# Shaping a nanobody against acetolactate synthase

The target is acetolactate synthase from Xanthomonadales.

Target sequence: MRRMSCSLVLALDRAEGALLRVLGTIERRGWDVLAVNAASDAQAYTVNLTLGGSRDPEILCRQLQRLVDVQEVRLVGEG

Starting nanobody, numbered sequentially: EVQLVESGGGLVQPGGSLTLSCAASGFSSTRSSIAWYRQAPGKKRELVAGIDAGGSTKYMDSVKGRFTISRDNAKNSVYLQMNSLRAEDTAVYYCARVIIFEGSKKWEADSWGQGTLVTVSS

Predicted structure:
């Protein structure tokens, strides 16, 4: 497969450790985390990710959606 | 476990109104993207209306101005208000939690309810 980059936007629970667990899952699924931008407020914890890898990013999105910490997954770009 | 339960379907005359409810459990519907789909006999399931985690909504063209999707944070529920109903709106209506793929412009359901039947006839 070709190496590509993709951009994700996640909405996470504000549970302790949620971001770390999600990033760990991404790496275990064979993706390099190239950039992370996280912002939180009283109701939302939004994470913008840039990932590198050679796997199908839509499959990753389906895997992430099933995680208890993850409320929304949006695939916003592919390289 | 993630569950979605639809209710509020029934028999209604053309021009009438119904409100459909989608009760969510095992996840937060207010921080998720939720959509209503419908399936008429012999047709494929189609997206009717959706609401993303930020509160932005979308509608299929044929229901714009007649249907309104909304959310109640306290009840962890999503609603579809259906007004000015037509015979063509007859279908089983499903709510679903969705993934948004912006590049392919699709909302993909990953968890479904059992559906609620809406029949519009005189």
């Amino acid at each position: 497969m070709r190496r590509m980059s993709c951009s994700l936007v996640l909405a996470l629970d504000r549970a302790e450790g949620a971001l770390l667990r999600v990033l760990g899952t991404i790496e275990r699924r064979g993706w390099d985390v190239l950039a992370v931008n996280a912002a939180s407020d009283a109701q939302a914890y939004t994470v913008n990710l840039t990932l590198g890898g050679s796997r199908d990013p839509e499959i990753l999105c389906r895997q992430l959606q099933r995680l208890v910490d993850v409320q929304e997954v949006r695939l916003v770009g592919e390289g | 476990e993630v569950q979605l339960v639809e209710s509020g379907g029934g028999l209604v005359q053309p021009g009438g109104s119904l409100t459909l409810s989608c009760a969510a459990s095992g996840f937060s519907s207010t921080r998720s993207s939720i959509a209503w789909y419908r399936q008429a006999p012999g047709k494929k399931r189609e997206l009717v209306a959706g609401i993303d985690a930020g509160g932005s909504t979308k509608y299929m063209d044929s229901v714009k101005g007649r249907f309104t999707i909304s959310r109640d944070n306290a009840k962890n529920s999503v609603y579809l208000q259906m007004n000015s109903l037509r015979a063509e709106d007859t279908a089983v209506y499903y709510c679903a939690r969705v993934i948004i793929f912006e590049g392919s412009k699709k909302w993909e359901a990953d968890s479904w309810g059992q559906g609620t039947l809406v029949t519009v006839s005189s």

Every structure here is predicted, and every change in binding is computed from those structures rather than measured.

## CDR3 and the target strand

What happens with S33F in CDR1 and I100T, F101W and S104T in CDR3?

The variant is expected to hurt binding badly, and it has no reliable pose. In its parent, the starting design, I100 pairs backbone to backbone with target V73 and L75, while F101 rests against target E58, C61 and L75. Tryptophan may crowd that spot, but no swap is isolated.

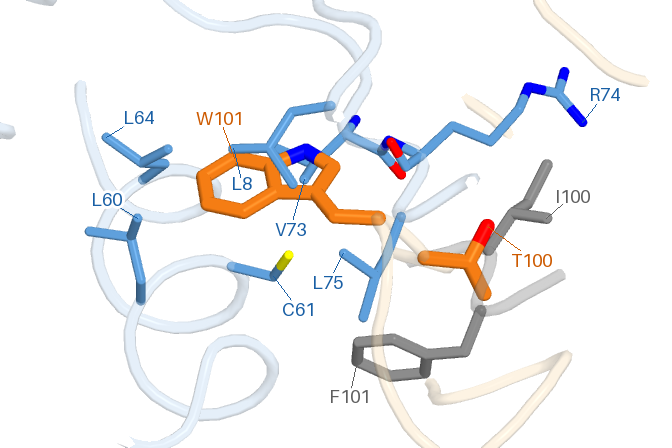
F101W and I100T on the parent's pose near target C61, V73 and L75, with old side chains gray, new ones orange and target residues blue. Here and below, any dashes link polar atoms that lie close in one sampled model; the discussion ignores those that don't recur across predictions.

How do R97T, E102D and K106D fare?

They are computed to be strongly unfavorable, and the model cannot place the binder with confidence. The parent's R97 hydrogen-bonds to target Q65, while E102 and K106 form salt bridges with target R74 and E58, respectively. Aspartate at 106 would probably turn attraction into repulsion.

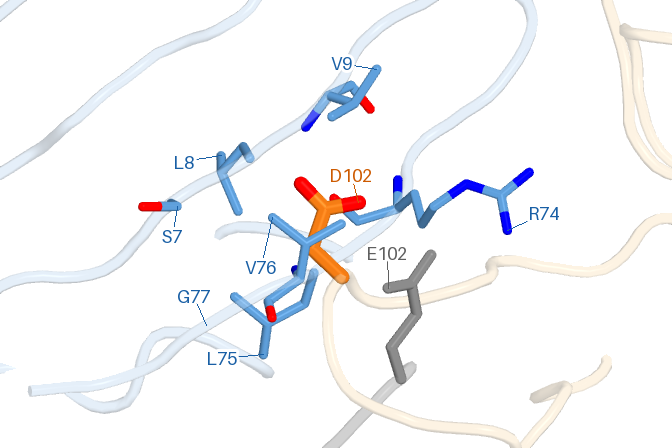
E102D on the parent's pose, beside target R74, L75 and V76.

What about F101V with G103W?

This variant is far less likely to bind, by the model. W103 gains contact with target L75 through E78, but V101 only grazes target E58 and L75, and binder K106 loses its salt bridge. The new ring apparently cannot make up for those losses.

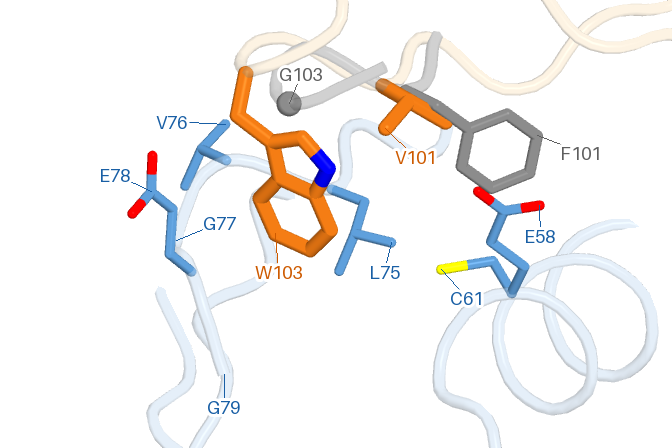
F101V and G103W with target E58, C61 and L75 through G79.

## Around target Q65, E72 and R74

What comes of S28T, S33Y and V98N?

They are expected to hurt greatly. T28 keeps the backbone hydrogen bond to target Q71, but Y33 leaves target E72 to lean on R74, and N98 loses the bond to target Q65. Binder D52 and A53 also lose their bonds to the strand, perhaps because tyrosine intrudes.

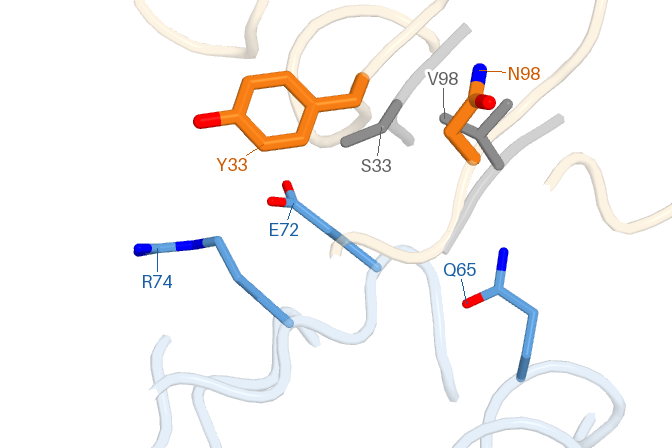
S33Y and V98N with target Q65, E72 and R74.

How does the model judge D52R, R97Y and I100T?

It finds binding much less likely and offers no dependable pose. The parent's D52 sits near acidic target E72 but forms a salt bridge with target R74. Arginine might suit the first neighbor, yet it would repel the second.

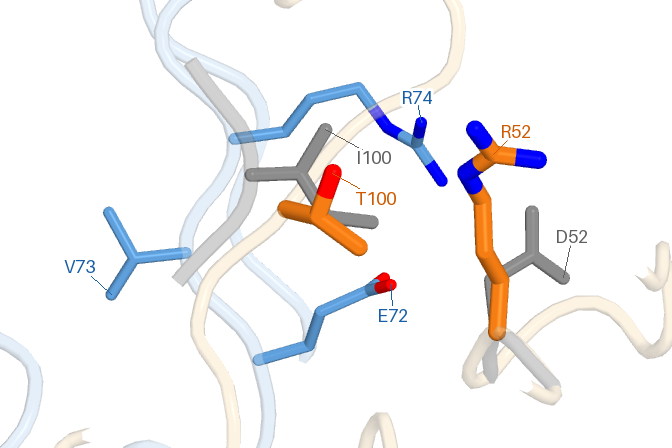
I100T and D52R on the parent's pose, near target E72, V73 and R74.

And the pair I100W and E108W?

It is computed to be very unfavorable, with the pose left uncertain. In the parent, I100 lies against target R74 and E108 pairs with target R62. The swaps remove the latter charge pair and may add more bulk than fits.

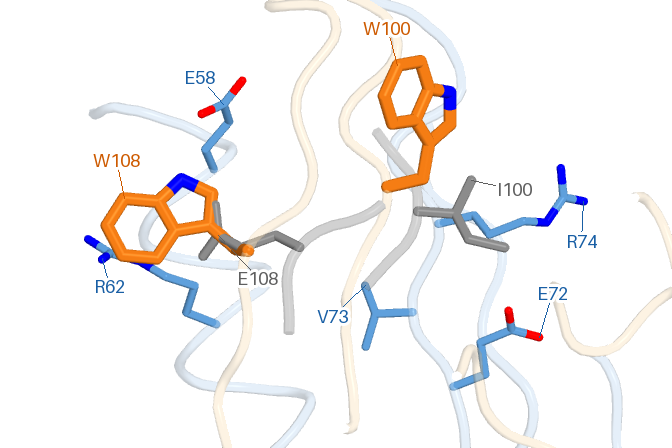
E108W and I100W with target E58, R62 and R74.

What do R31T, V98T and I99W do?

They are expected to hurt severely, and no trustworthy pose emerges. The parent's I99 nestles between the target's helix and strand, touching C61, R62, Q65 and V73. Tryptophan is plausibly too large there, though shortening binder R31, which touches target A44 and Q71, could also matter.

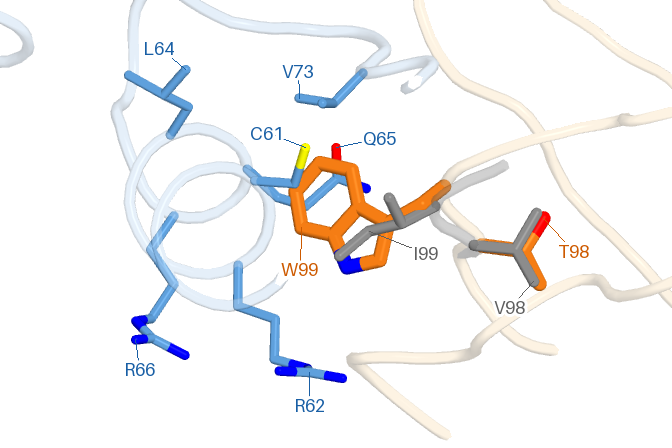
I99W and V98T on the parent's pose, near target C61, R62, Q65 and V73.

## CDR1 and the tip of CDR3

Where do S28T, I34M and S104G lead?

The variant is less likely to bind, by the model. T28 still bonds to target Q71, and neither M34 nor G104 makes lasting contact. However, binder E102 loses its hold on target R74, L75 and V76, which suggests an indirect change in the loop's shape.

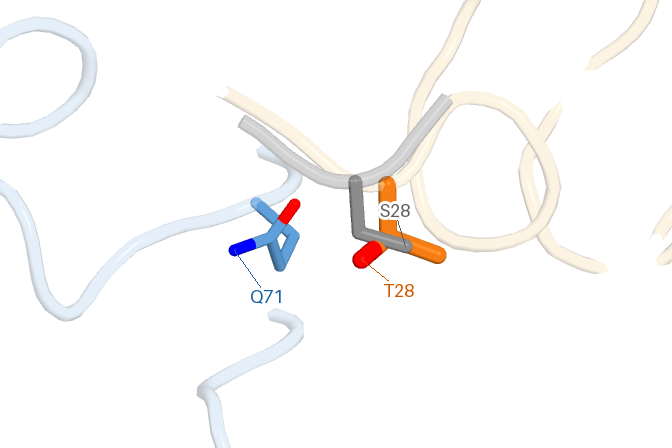
S28T beside target Q71.

What if the swaps are S28Q, I100W and F101L?

They are computed to be highly unfavorable, leaving no credible pose. Tryptophan replaces a strand-friendly isoleucine beside target R74, and leucine removes the ring facing target C61 and L75. Either could unsettle the interface.

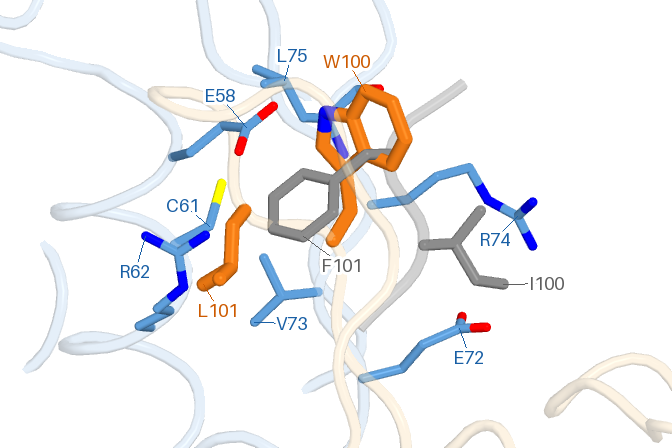
I100W and F101L on the parent's pose, near target C61, R74 and L75.

How about V98T with F101Y?

The pair is expected to help, and this variant becomes the parent. T98 keeps the backbone bond to target Q65, and Y101 still lies against target E58, C61 and L75, while binder S33 loses a hydrogen bond to target E72. Both swaps roughly preserve shape and add a hydroxyl, but the contacts do not explain the gain.

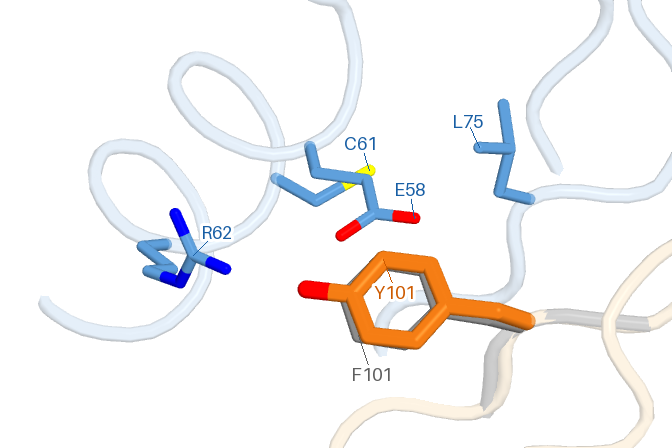
F101Y with target E58, C61, R62 and L75.

## CDR2 and the charged contacts

What follows from S28T, A53S, E102D and K106R?

The variant is more likely to bind, by the model, so all four swaps carry forward. S53 adds a side-chain hydrogen bond to target E72, a possible source of the gain. D102 and R106 preserve the salt bridges to target R74 and E58, while T28 merely brushes target Q71.

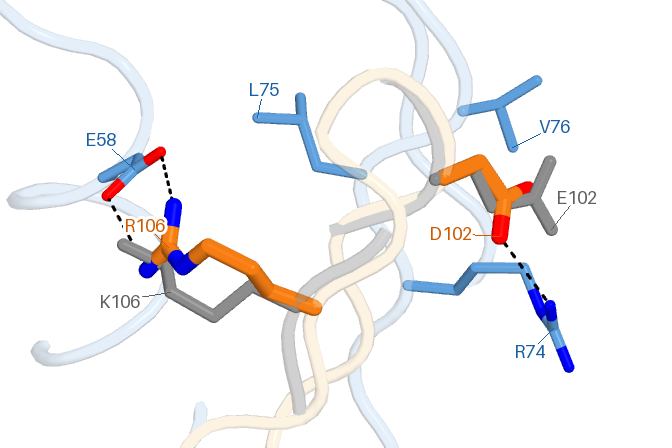
E102D and K106R with target E58, R74, L75 and V76.

What is the effect of D52A and Y101E?

They are expected to hurt a great deal, and the binder's placement becomes uncertain. Alanine cannot keep the salt bridge to target R74. Glutamate replaces a packed ring with a negative charge, probably a poor match for target E58 and nonpolar L75.

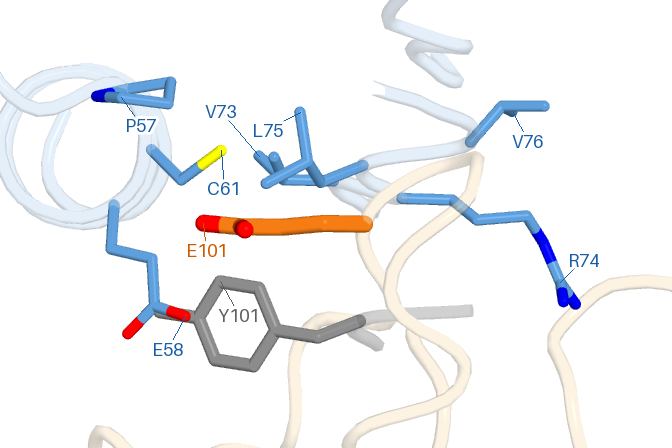
Y101E on the parent's pose, near target E58, C61 and L75.

How do R31I, I34V and D52I compare with the parent?

They are computed to be unfavorable. I31 loses contact with target Q71, I52 gives up the salt bridge to target R74, and position 34 stays off the interface. New contacts from binder S32 and R97 to target Q71 seem insufficient to compensate.

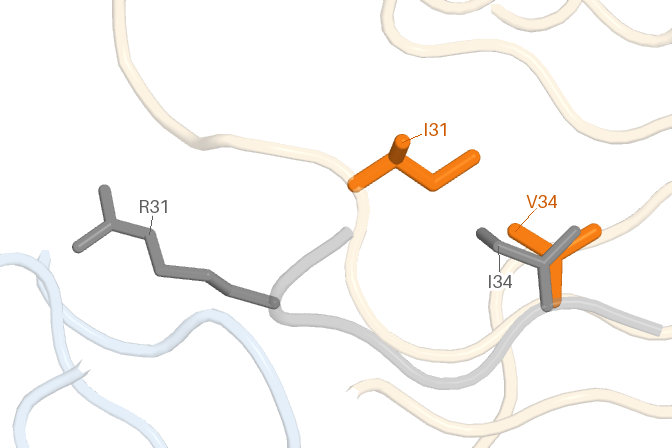
R31I and I34V with the parent laid onto the new pose, and no target residue near enough to draw.

What if I34V comes with D102E and D110T?

This set is computed to be favorable and gives the next parent. The restored E102 holds target R74, L75 and V76 as aspartate does, and T110 keeps the hydrogen bond to target Q65 without a charge. Binder R97 gains a bond to the backbone of target Q71, which may contribute, though no single swap can be credited.

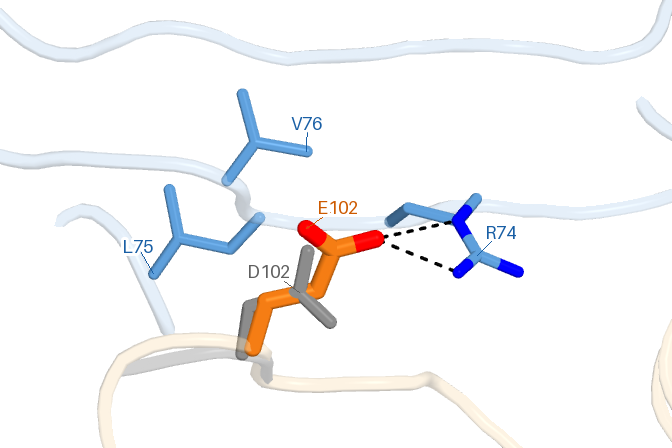
D102E with target R74, L75 and V76.

## Binder position 31 and target Q71

What results from R31H, G103L, R106T and E108F?

They are expected to hurt. H31 still touches target Q71 but lacks arginine's bond to the backbone of target L12. T106 and F108 forfeit the salt bridges to target E58 and R62, losses that probably outweigh L103's new contact with target G77.

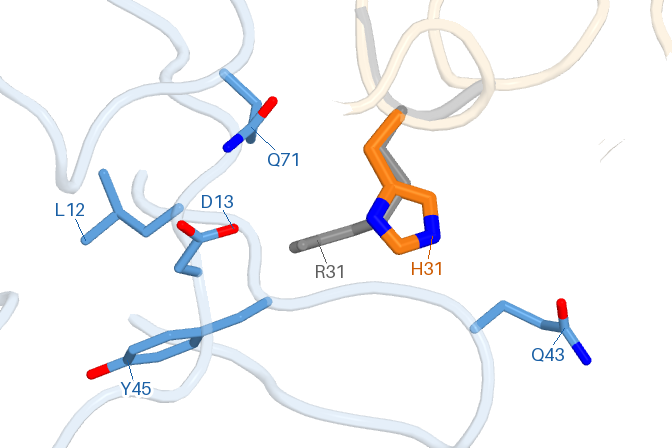
R31H with target L12, D13, Y45 and Q71.

How do F27Q, R31Y and S33K turn out?

The variant is far less likely to bind, by the model. Q27 and Y31 only skim the target, and K33 touches target E72 without the parent's backbone bond. Binder T28 and S32 each lose a bond to target Q71, suggesting that CDR1 has shifted.

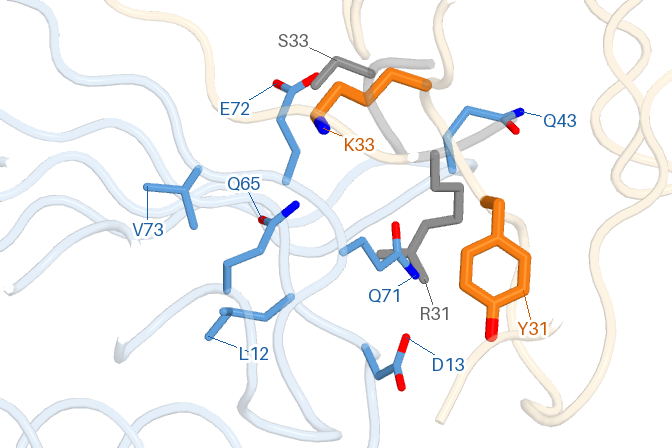
R31Y and S33K with target L12, Q71 and E72.

What does R31I do alongside I100V?

Together they are computed to be strongly unfavorable. V100 keeps the strand contacts, but I31 lets go of target L12 and Q71. Binder T28 and S32 again lose bonds to Q71, while CDR1 gains contacts with target D13 and E72. This points toward position 31, although a cost from the smaller valine remains possible.

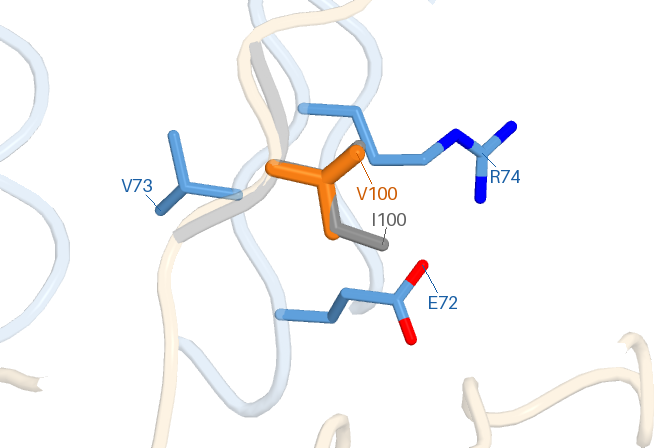
I100V with target E72, V73 and R74.

## The whole interface

The best design carries S28T, I34V, A53S, V98T, F101Y, K106R and D110T. By the model, it is far more likely to bind than the starting nanobody, and its interface is confidently predicted.

Final sequence: EVQLVESGGGLVQPGGSLTLSCAASGFTSTRSSVAWYRQAPGKKRELVAGIDSGGSTKYMDSVKGRFTISRDNAKNSVYLQMNSLRAEDTAVYYCARTIIYEGSKRWEATSWGQGTLVTVSS

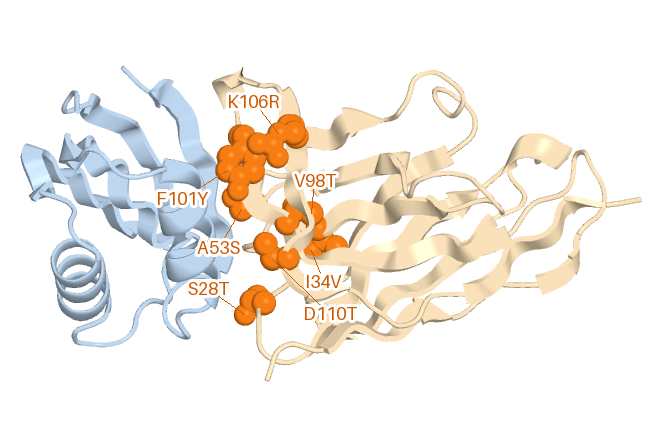
The final complex, with the target pale blue, the binder pale orange and side chains that differ from the start as orange spheres.

The predictions favor a CDR3 whose backbone pairs with target V73 and L75 through binder positions 100 and 102. They favor isoleucines at 99 and 100, a phenylalanine-sized ring at 101, with tyrosine in the best design, and hydrogen bonds from binder 97, 98 and 110 to target Q65.

Around that core, they favor complementary charges: acids at binder 52 and 102 for target R74, a base at 106 for target E58, and an acid at 108 for target R62. Binder R31 and small hydroxyl-bearing residues at 28, 32, 33 and 53 suit the edge formed by target Q71 and E72.

Because the swaps come in groups, lessons about single positions are inferences. Still, the predictions argue against tryptophan at 99 through 101, large residues at 33, replacing R31, and removing or reversing the paired charges.